# Antibody Fv substitutions against a bacterial calcium-binding protein

The target was a bacterial calcium-binding protein, or one domain of it: MGMLGKAELEAMIDEATVDAYNEDEQLTGLLTMLQENLDVPFTTAVLGVEVTVRGVDLTPGGQIVALCSRGSIRQSIEILELPLPTPAPEGAEWIDAYRHWAG

The starting Fv, numbered sequentially along each chain: VH: QVQLVQSGAEVKKPGSSVKVSCKASGGKFIVYALSWVRQAPGQGLEYLGWIKALLDRTKYNEKFKGRVTITADKSTSTAYMELSSLRSEDTAVYYCARLGGSLPWYPRRGAYWGQGTMVTVSS VL: DVVMTQSPLSLPVTLGQPASISCRSSQSLDLESGNTRFYWFQQRPGQSPRRLIYKVSNRDSGVPDRFSGSGSGTDFTLKISRVEAEDVGVYYCMQRLQGLYTFGQGTKLEIK

The two are predicted to dock like this:
């Protein structure tokens, strides 16, 4: 996945947050773009352990998390801390937009 | 209001190529995937592939890999689908569409289809 | 690839009666966040398709509330509580699990 410049990331954020009047609405917009565009499920390795990312969600504390599983074990990982596989899943550019917005 | 406007109908001979255009207006063209779908007469919808203009990235239905090329011109908000080595079974209406976009409070980001472009392949 | 199979392929219905269209995927489409990428489209005669339902059960703007979607896993259903003349057309299910969209074969709804 190529690096997006500031102008491109801001265009994505502008689209995700149009008509949002506060940070909570902006965050919900970015979450929704991730939920719609991030190609799930995908696998990645966290500390050498393969996990399956099944989706994204928002914590009560305002963090966007990846919903991860390994067998019957379930765990949420902050999306900005999630190692991505090579190649990255389609829609991972929205993680970059979220990182830029949070920044 | 989002609109997708396609180029006009085409009649082609077997073995030639066709290039259909799709001009987007009323929304952020480059942010969303723009998809191409075809429908042969009396048949269902068949997905060809998509382009994400912001990333200049494409993905194709394996059935059409090697014959379909999808491109975009960001400066004119126009996507193109080119299908080569045409056969009579490629006779169909070709649609561009924005199939995703499920932000309920942003109706401008919903799903939209072009009007379709009839491509007829005959001798 | 995910295969989407609709049933029935032809659906004659009396005006004012309910209609039900089934769609089965070849693999589970479940996402635990409730964001399953499953959609219903309607194509009226002579028109481009339009989206009716996104994320299994959410109606698009302007879609009458007599349309409802449900399902999970591999089994999904579109219901029309009271069929009206304007509902004539072909209905397609669609999914996007692996970065490409896949359509069902279509269900042609006709008035008896």
């Amino acid at each position: 996945m190529g690096m997006l410049g500031k102008a491109e990331l801001e265009a994505m954020i502008d689209e995700a947050t149009v008509d949002a009047y506060n940070e909570d609405e902006q965050l919900t917009g970015l979450l929704t773009m991730l939920q719609e565009n991030l190609d799930v499920p995908f696998t990645t390795a966290v500390l050498g352990v393969e996990v399956t990312v099944r989706g994204v969600d928002l914590t009560p504390g305002g963090q966007i998390v990846a919903l991860c599983s390994r067998g019957s074990i379930r765990q949420s990982i902050e999306i900005l801390e999630l190692p991505l596989p090579t190649p990255a899943p389609e829609g991972a550019e929205w993680i970059d937009a979220y990182r830029h917005w949070a920044g | 209001q989002v609109q997708l406007v396609q180029s006009g109908a085409e009649v082609k001979k077997p073995g030639s190529s066709v290039k259909v255009s799709c001009k987007a207006s009323g929304g952020k063209f480059i942010v969303y995937a723009l998809s191409w779908v075809r429908q042969a007469p009396g048949q269902g919808l068949e997905y060809l592939g998509w382009i994400k203009a912001l990333l200049d990235r494409t993905k194709y239905n394996e059935k059409f890999k090697g014959r379909v090329t999808i491109t975009a011109d960001k400066s004119t908000s126009t996507a193109y689908m080119e299908l080569s080595s045409l056969r009579s079974e490629d006779t169909a209406v070709y649609y561009c569409a924005r199939l995703g976009g499920s932000l309920p409070w942003y109706p401008r980001r919903g799903a939209y289809w072009g009007q379709g472009t009839m491509v007829t392949v005959s001798s | 690839d995910v295969v989407m199979t609709q049933s029935p392929l032809s659906l004659p219905v009396t005006l004012g009666q309910p209609a039900s269209i089934s769609c089965r995927s070849s693999q589970s489409l479940d996402l635990e966040s409730g964001n399953t990428r499953f959609y219903w489209f309607q194509q009226r005669p002579g028109q481009s398709p339009r989206r009716l339902i996104y994320k299994v059960s959410n109606r698009d703007s302007g879609v009458p509330d007599r349309f409802s979607g449900s399902g999970s896993g591999t089994d999904f259903t579109l219901k029309i509580s009271r069929v009206e003349a304007e509902d004539v057309g072909v209905y397609y299910c669609m999914q996007r699990l692996q970065g490409l969209y896949t359509f069902g074969q279509g269900t042609k709804l006709e008035i008896k």

Nothing here was measured; all structures and binding effects were computational predictions.

## Design 1: VL G99R

Within the binder, VL G99R decreased predicted affinity. In CDR-L3, Gly99 had only grazed target Asp39. An arginine near that acid might have looked attractive, but the variant could not be placed reliably on the target, leaving the cause unclear. The starting Fv remained the incumbent.

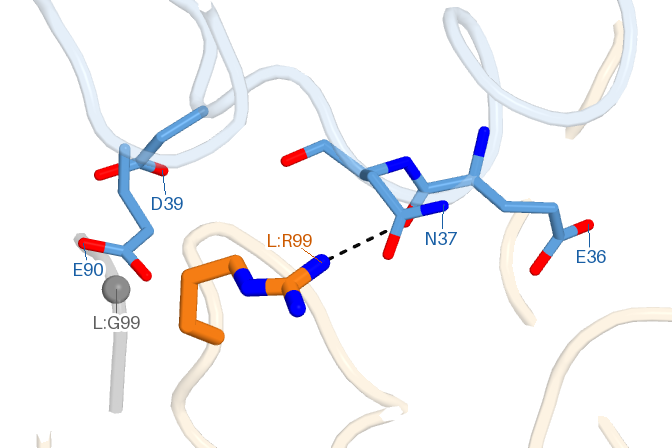
VL G99R near target Glu36, Asn37, Asp39 and Glu90, with the old side chain gray, the new one orange and target residues blue. These views use one predicted model apiece and draw its polar contacts as dashes; the text counts only contacts that most of the models share.

## Design 2: VH G100L

With VH G100L, predicted binding went up. Gly100 in CDR-H3 had brushed target Glu36, and leucine lightly reached both Glu36 and Asn37. It may have filled spare space or restricted a flexible loop, outweighing the loss of VH Arg109's hydrogen bond to the target Glu15 backbone. This became the incumbent.

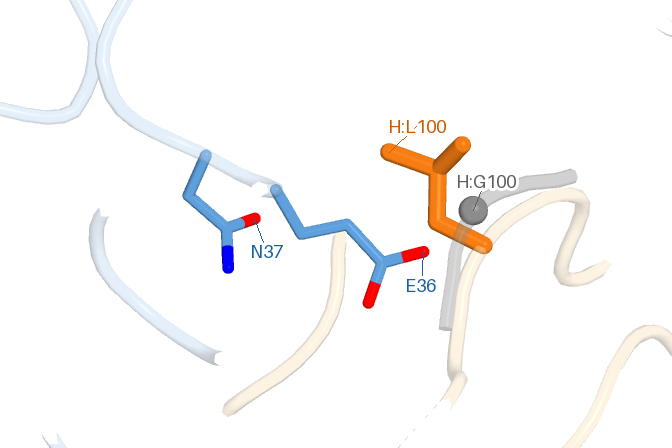
VH G100L beside target Glu36 and Asn37.

## Design 3: VH K52V

VH K52V seemed to hurt badly in the predictions. Lys52 in CDR-H2 had formed salt bridges with target Glu90 and Glu93, whereas the short, uncharged valine held no consistent contact. The bridge from VH Arg57 to target Glu90 also went, as did VL Gly99's backbone hydrogen bond to target Asp39. Charge pairing at this acidic patch probably mattered, and lysine stayed.

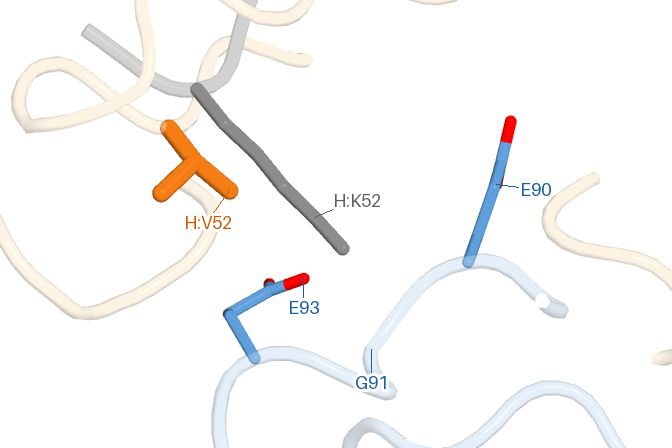
VH K52V beside target Glu90, Gly91 and Glu93.

## Design 4: VL R96H

Next came VL R96H, which helped predicted binding. Arg96 in CDR-L3 had hydrogen-bonded to the target Glu36 backbone, while histidine only skimmed that residue. Elsewhere, VH Arg109 regained its packing and hydrogen bond with target Glu15. The shorter side chain may have let the loops settle better, though the local contacts did not explain the gain. His96 was carried forward.

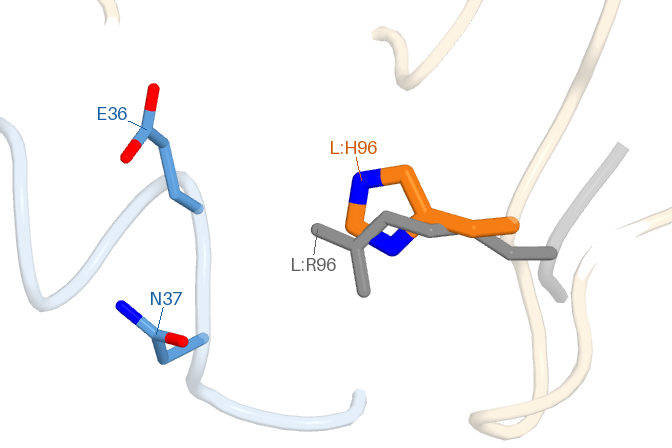
VL R96H beside target Glu36 and Asn37.

## Design 5: VL E32L and Q98R

Carrying VL E32L and Q98R, the binder was predicted to bind far less readily, and its pose changed. Glu32 in CDR-L1 had formed a salt bridge with target Arg74 and rested against Leu67. Leucine instead lay against target Asp57, bonding to it through its own backbone. In CDR-L3, Gln98's backbone hydrogen bond to target Asp39 gave way to faint arginine contacts with target Gln35, Glu36 and Val40. The lost salt bridge was a plausible cause, but neither substitution was tested alone. Both were dropped.

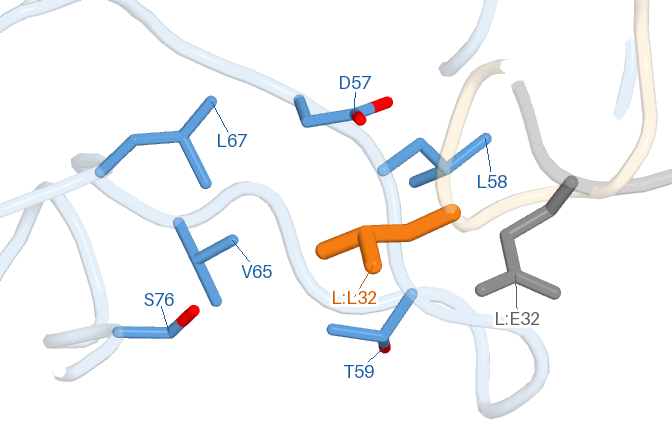
VL E32L near target Asp57 and Leu67, with the old binder laid onto the new pose.

## Design 6: VH Y106S

The VH Y106S substitution increased predicted affinity. Tyr106 in CDR-H3 had lain against target Val18 and Asp19, while serine scarcely reached Val18. VH Arg109 also lost its hold on target Glu15, and VL Gln98 its backbone bond to target Asp39. These losses did not explain an improvement, although a small polar residue may have suited this spot better than a bulky ring. Ser106 joined the incumbent.

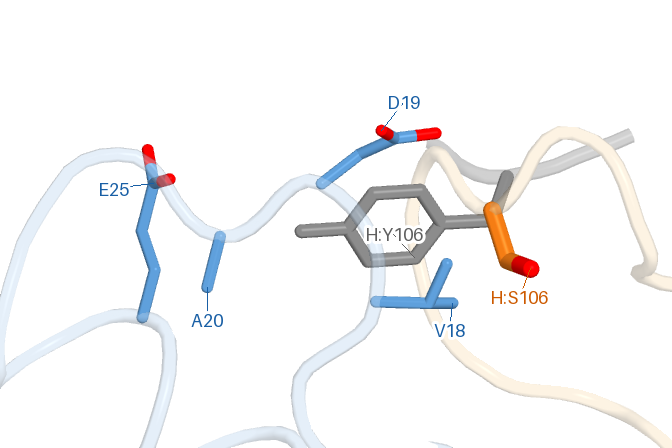
VH Y106S beside target Val18, Asp19, Ala20 and Glu25.

## Design 7: VH L100K

With VH L100K, modelled binding went down. Lysine kept leucine's packing against target Glu36 and added a hydrogen bond to its backbone, but formed no salt bridge. Taking a charged group partly out of water may have cost more than that bond repaid. Leucine stayed.

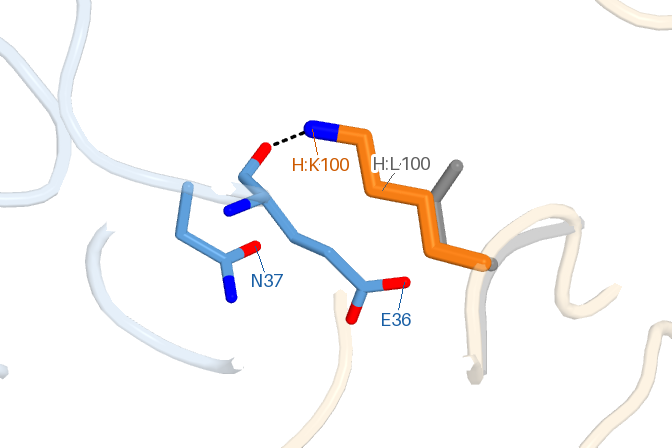
VH L100K beside target Glu36 and Asn37.

## Design 8: VH L55T

VH L55T seemed to do little to predicted binding. Leu55 in CDR-H2 had nestled against target Leu4 and Glu93, while the smaller threonine only grazed Glu93. VL Ser33 gained packing and a hydrogen bond with target Asp57, perhaps offsetting the loss. The incumbent was unchanged.

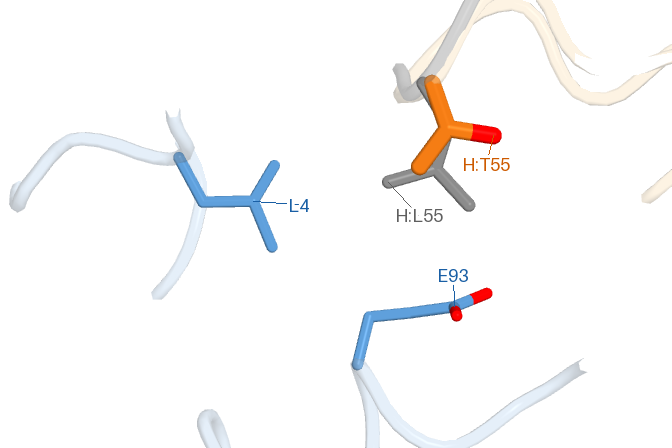
VH L55T beside target Leu4 and Glu93.

## Design 9: VH K28M and S102R

Next were VH K28M and S102R, which together hurt predicted binding severely. Lys28 in CDR-H1 had been in loose contact with target Ala11, Asp14 and Glu15. Ser102 in CDR-H3 had hydrogen-bonded to target Glu36 through both backbone and side chain. The variant gave no trustworthy binding geometry. Arginine might have overcrowded the serine's site, but the two effects could not be separated, and neither substitution was kept.

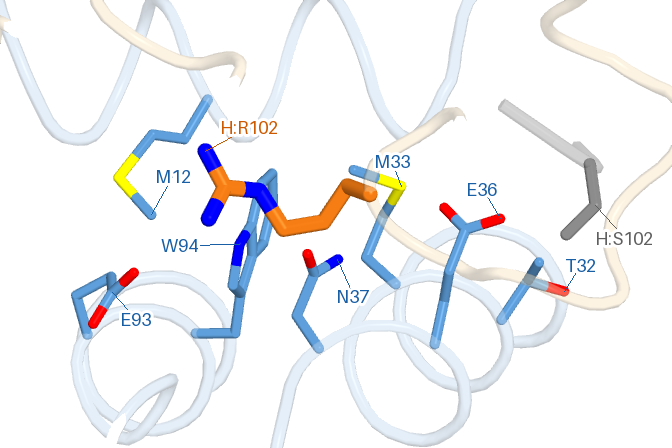
VH S102R near target Met33, Glu36 and Asn37, with the variant laid onto the earlier design's pose.

## Design 10: VL N35Y

Carrying VL N35Y, the binder was predicted to bind about as before. Asn35 in CDR-L1 had rested against target Gln35. Tyrosine kept that contact and added packing and a hydrogen bond with target Glu36, but VH Ser102 lost its backbone bond to the same glutamate. It looked like an even trade, and asparagine stayed.

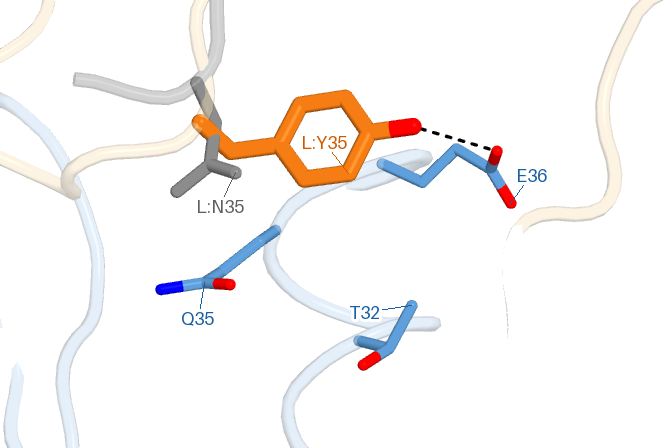
VL N35Y beside target Thr32, Gln35 and Glu36.

## Design 11: VH L100G

The VH L100G reversion sharply decreased predicted affinity. Leucine's packing against target Glu36 shrank to a faint contact, and VH Ser102 lost its side-chain hydrogen bond there. VH Arg109 recovered its bond to the target Glu15 backbone, apparently without compensating. As in design 2, leucine seemed to support CDR-H3 at this site, and it was retained.

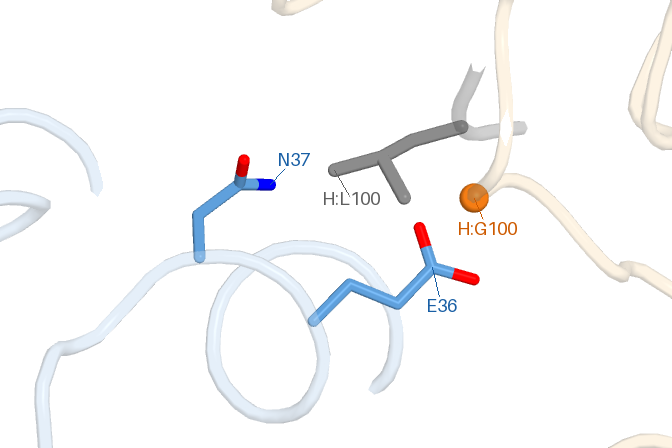
VH L100G beside target Glu36 and Asn37.

## Design 12: VH G101Y

With VH G101Y, computed binding went down. This CDR-H3 position kept its backbone hydrogen bond to target Glu36, while the new ring pressed against target Glu15 and Met33 and hydrogen-bonded to Glu15's side chain and backbone. However, VH Tyr32 lost its own contacts with those two residues. The new tyrosine apparently displaced a useful neighbor, and glycine stayed.

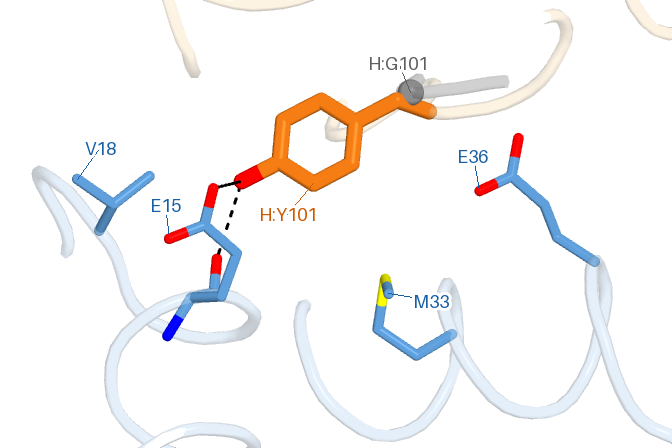
VH G101Y beside target Glu15, Val18, Met33 and Glu36.

## Design 13: VL S33F

VL S33F seemed to hurt predicted binding. Ser33 in CDR-L1 had just brushed target Gln35, whereas phenylalanine settled against target Leu67. That hydrophobic pairing looked reasonable, so the contacts did not account for the decline. The incumbent stood.

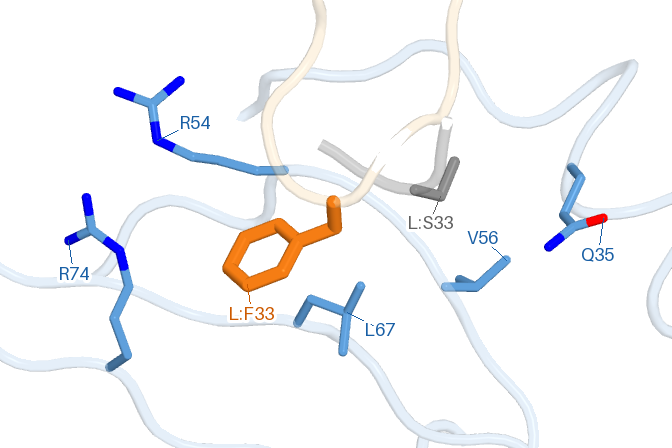
VL S33F near target Gln35, Arg54, Leu67 and Arg74.

## Design 14: VH W50R

Then came VH W50R, which greatly hurt modelled binding. Trp50 in CDR-H2 had lain against target Glu90, and arginine formed a salt bridge there instead. Meanwhile, the bridges from VH Lys52 to target Glu93 and VH Arg57 to target Glu90 disappeared. VL Asn35 also lost its packing with target Gln35, though VH Arg109 gained some with target Ala16. Another positive charge probably competed for acids that already had partners. Tryptophan stayed.

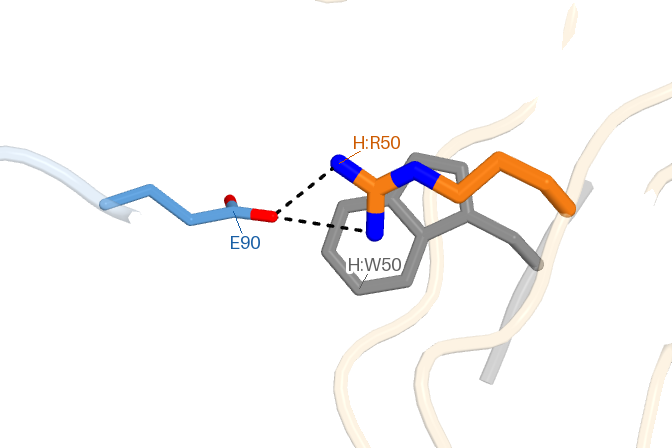
VH W50R beside target Glu90.

## Design 15: VH K28S and L54I

Carrying VH K28S and L54I, the binder was predicted to bind more readily. In CDR-H1, Ser28 sat against target Glu15, where lysine had only skimmed the helix. In CDR-H2, Ile54 kept leucine's contacts with target Glu8 and Met12. A closer fit along that helix was plausible, but neither substitution could be credited alone. Both entered the incumbent.

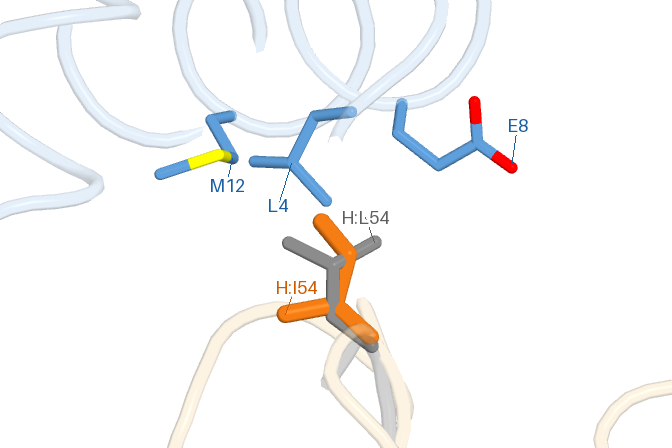
VH L54I beside target Leu4, Glu8 and Met12.

## Design 16: VH Y32L and R57H

Together, VH Y32L and R57H decreased predicted affinity. Tyr32 in CDR-H1 had hydrogen-bonded to target Glu15 and packed against it and Met33, while leucine made only glancing contacts. In CDR-H2, Arg57's salt bridge with target Glu90 gave way to light histidine contacts with target Met1 and Glu90.

Elsewhere, VH Val31, Arg98 and Ser106 gained contacts with target Ala11, Glu15 and Asp19, respectively. VH Pro107 lost its packing with target Val18, and VH Arg108 its bridge to target Glu15. Either substitution could have caused the decline, and neither was kept.

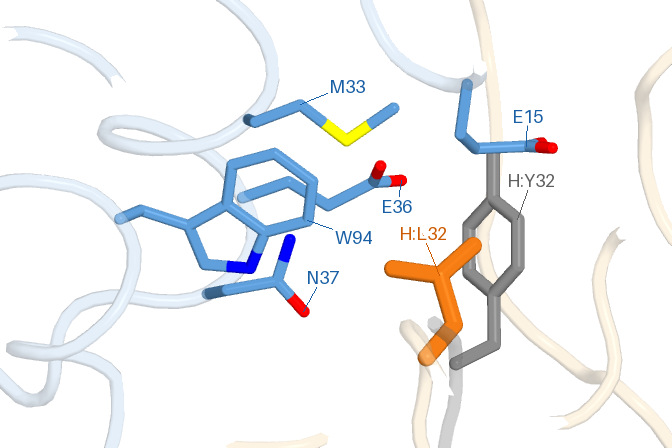
VH Y32L near target Glu15, Met33, Asn37 and Trp94.

## The final Fv and what the predictions favored

Design 15 was the best overall, with predicted binding far better than the start. It carried VH K28S, L54I, G100L and Y106S, plus VL R96H.

Its sequence: VH: QVQLVQSGAEVKKPGSSVKVSCKASGGSFIVYALSWVRQAPGQGLEYLGWIKAILDRTKYNEKFKGRVTITADKSTSTAYMELSSLRSEDTAVYYCARLLGSLPWSPRRGAYWGQGTMVTVSS VL: DVVMTQSPLSLPVTLGQPASISCRSSQSLDLESGNTRFYWFQQRPGQSPRRLIYKVSNRDSGVPDRFSGSGSGTDFTLKISRVEAEDVGVYYCMQHLQGLYTFGQGTKLEIK

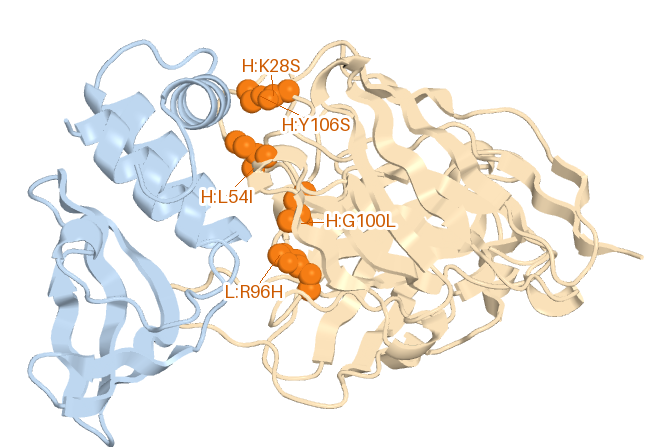
The final complex, with the target pale blue, the binder pale orange and side chains differing from the start as orange spheres.

At target Glu90 and Glu93, the predictions favored the positive charges of VH Lys52 and Arg57 beside an aromatic Trp50. Around target Glu36, they favored hydrophobic VH Leu100 over glycine or lysine, followed by the small, hydrogen-bonding Gly101 and Ser102. Serine was preferred to tyrosine at VH 106, and histidine to arginine at VL 96, for reasons the contacts left open.

VH Ser28, Val31, Tyr32 and Ile54 covered the target helix from Glu8 to Glu15, and VH Arg108 added a salt bridge to that last residue. Nonpolar VH Leu103, Trp105 and Pro107 supplied further packing but were never varied. VL Glu32 paired with target Arg74, while VL Leu31, Asn35 and Arg37 held the target stretch from Gln35 to Val40.

The predictions disfavored removing the charge at VH 52, adding positive charge at VH 50, VH 100 or VL 99, and placing large rings at VH 101 or VL 33. Even on this acidic target, a new salt bridge or hydrogen bond did not guarantee a predicted gain, particularly when a neighbor lost its own contact in exchange.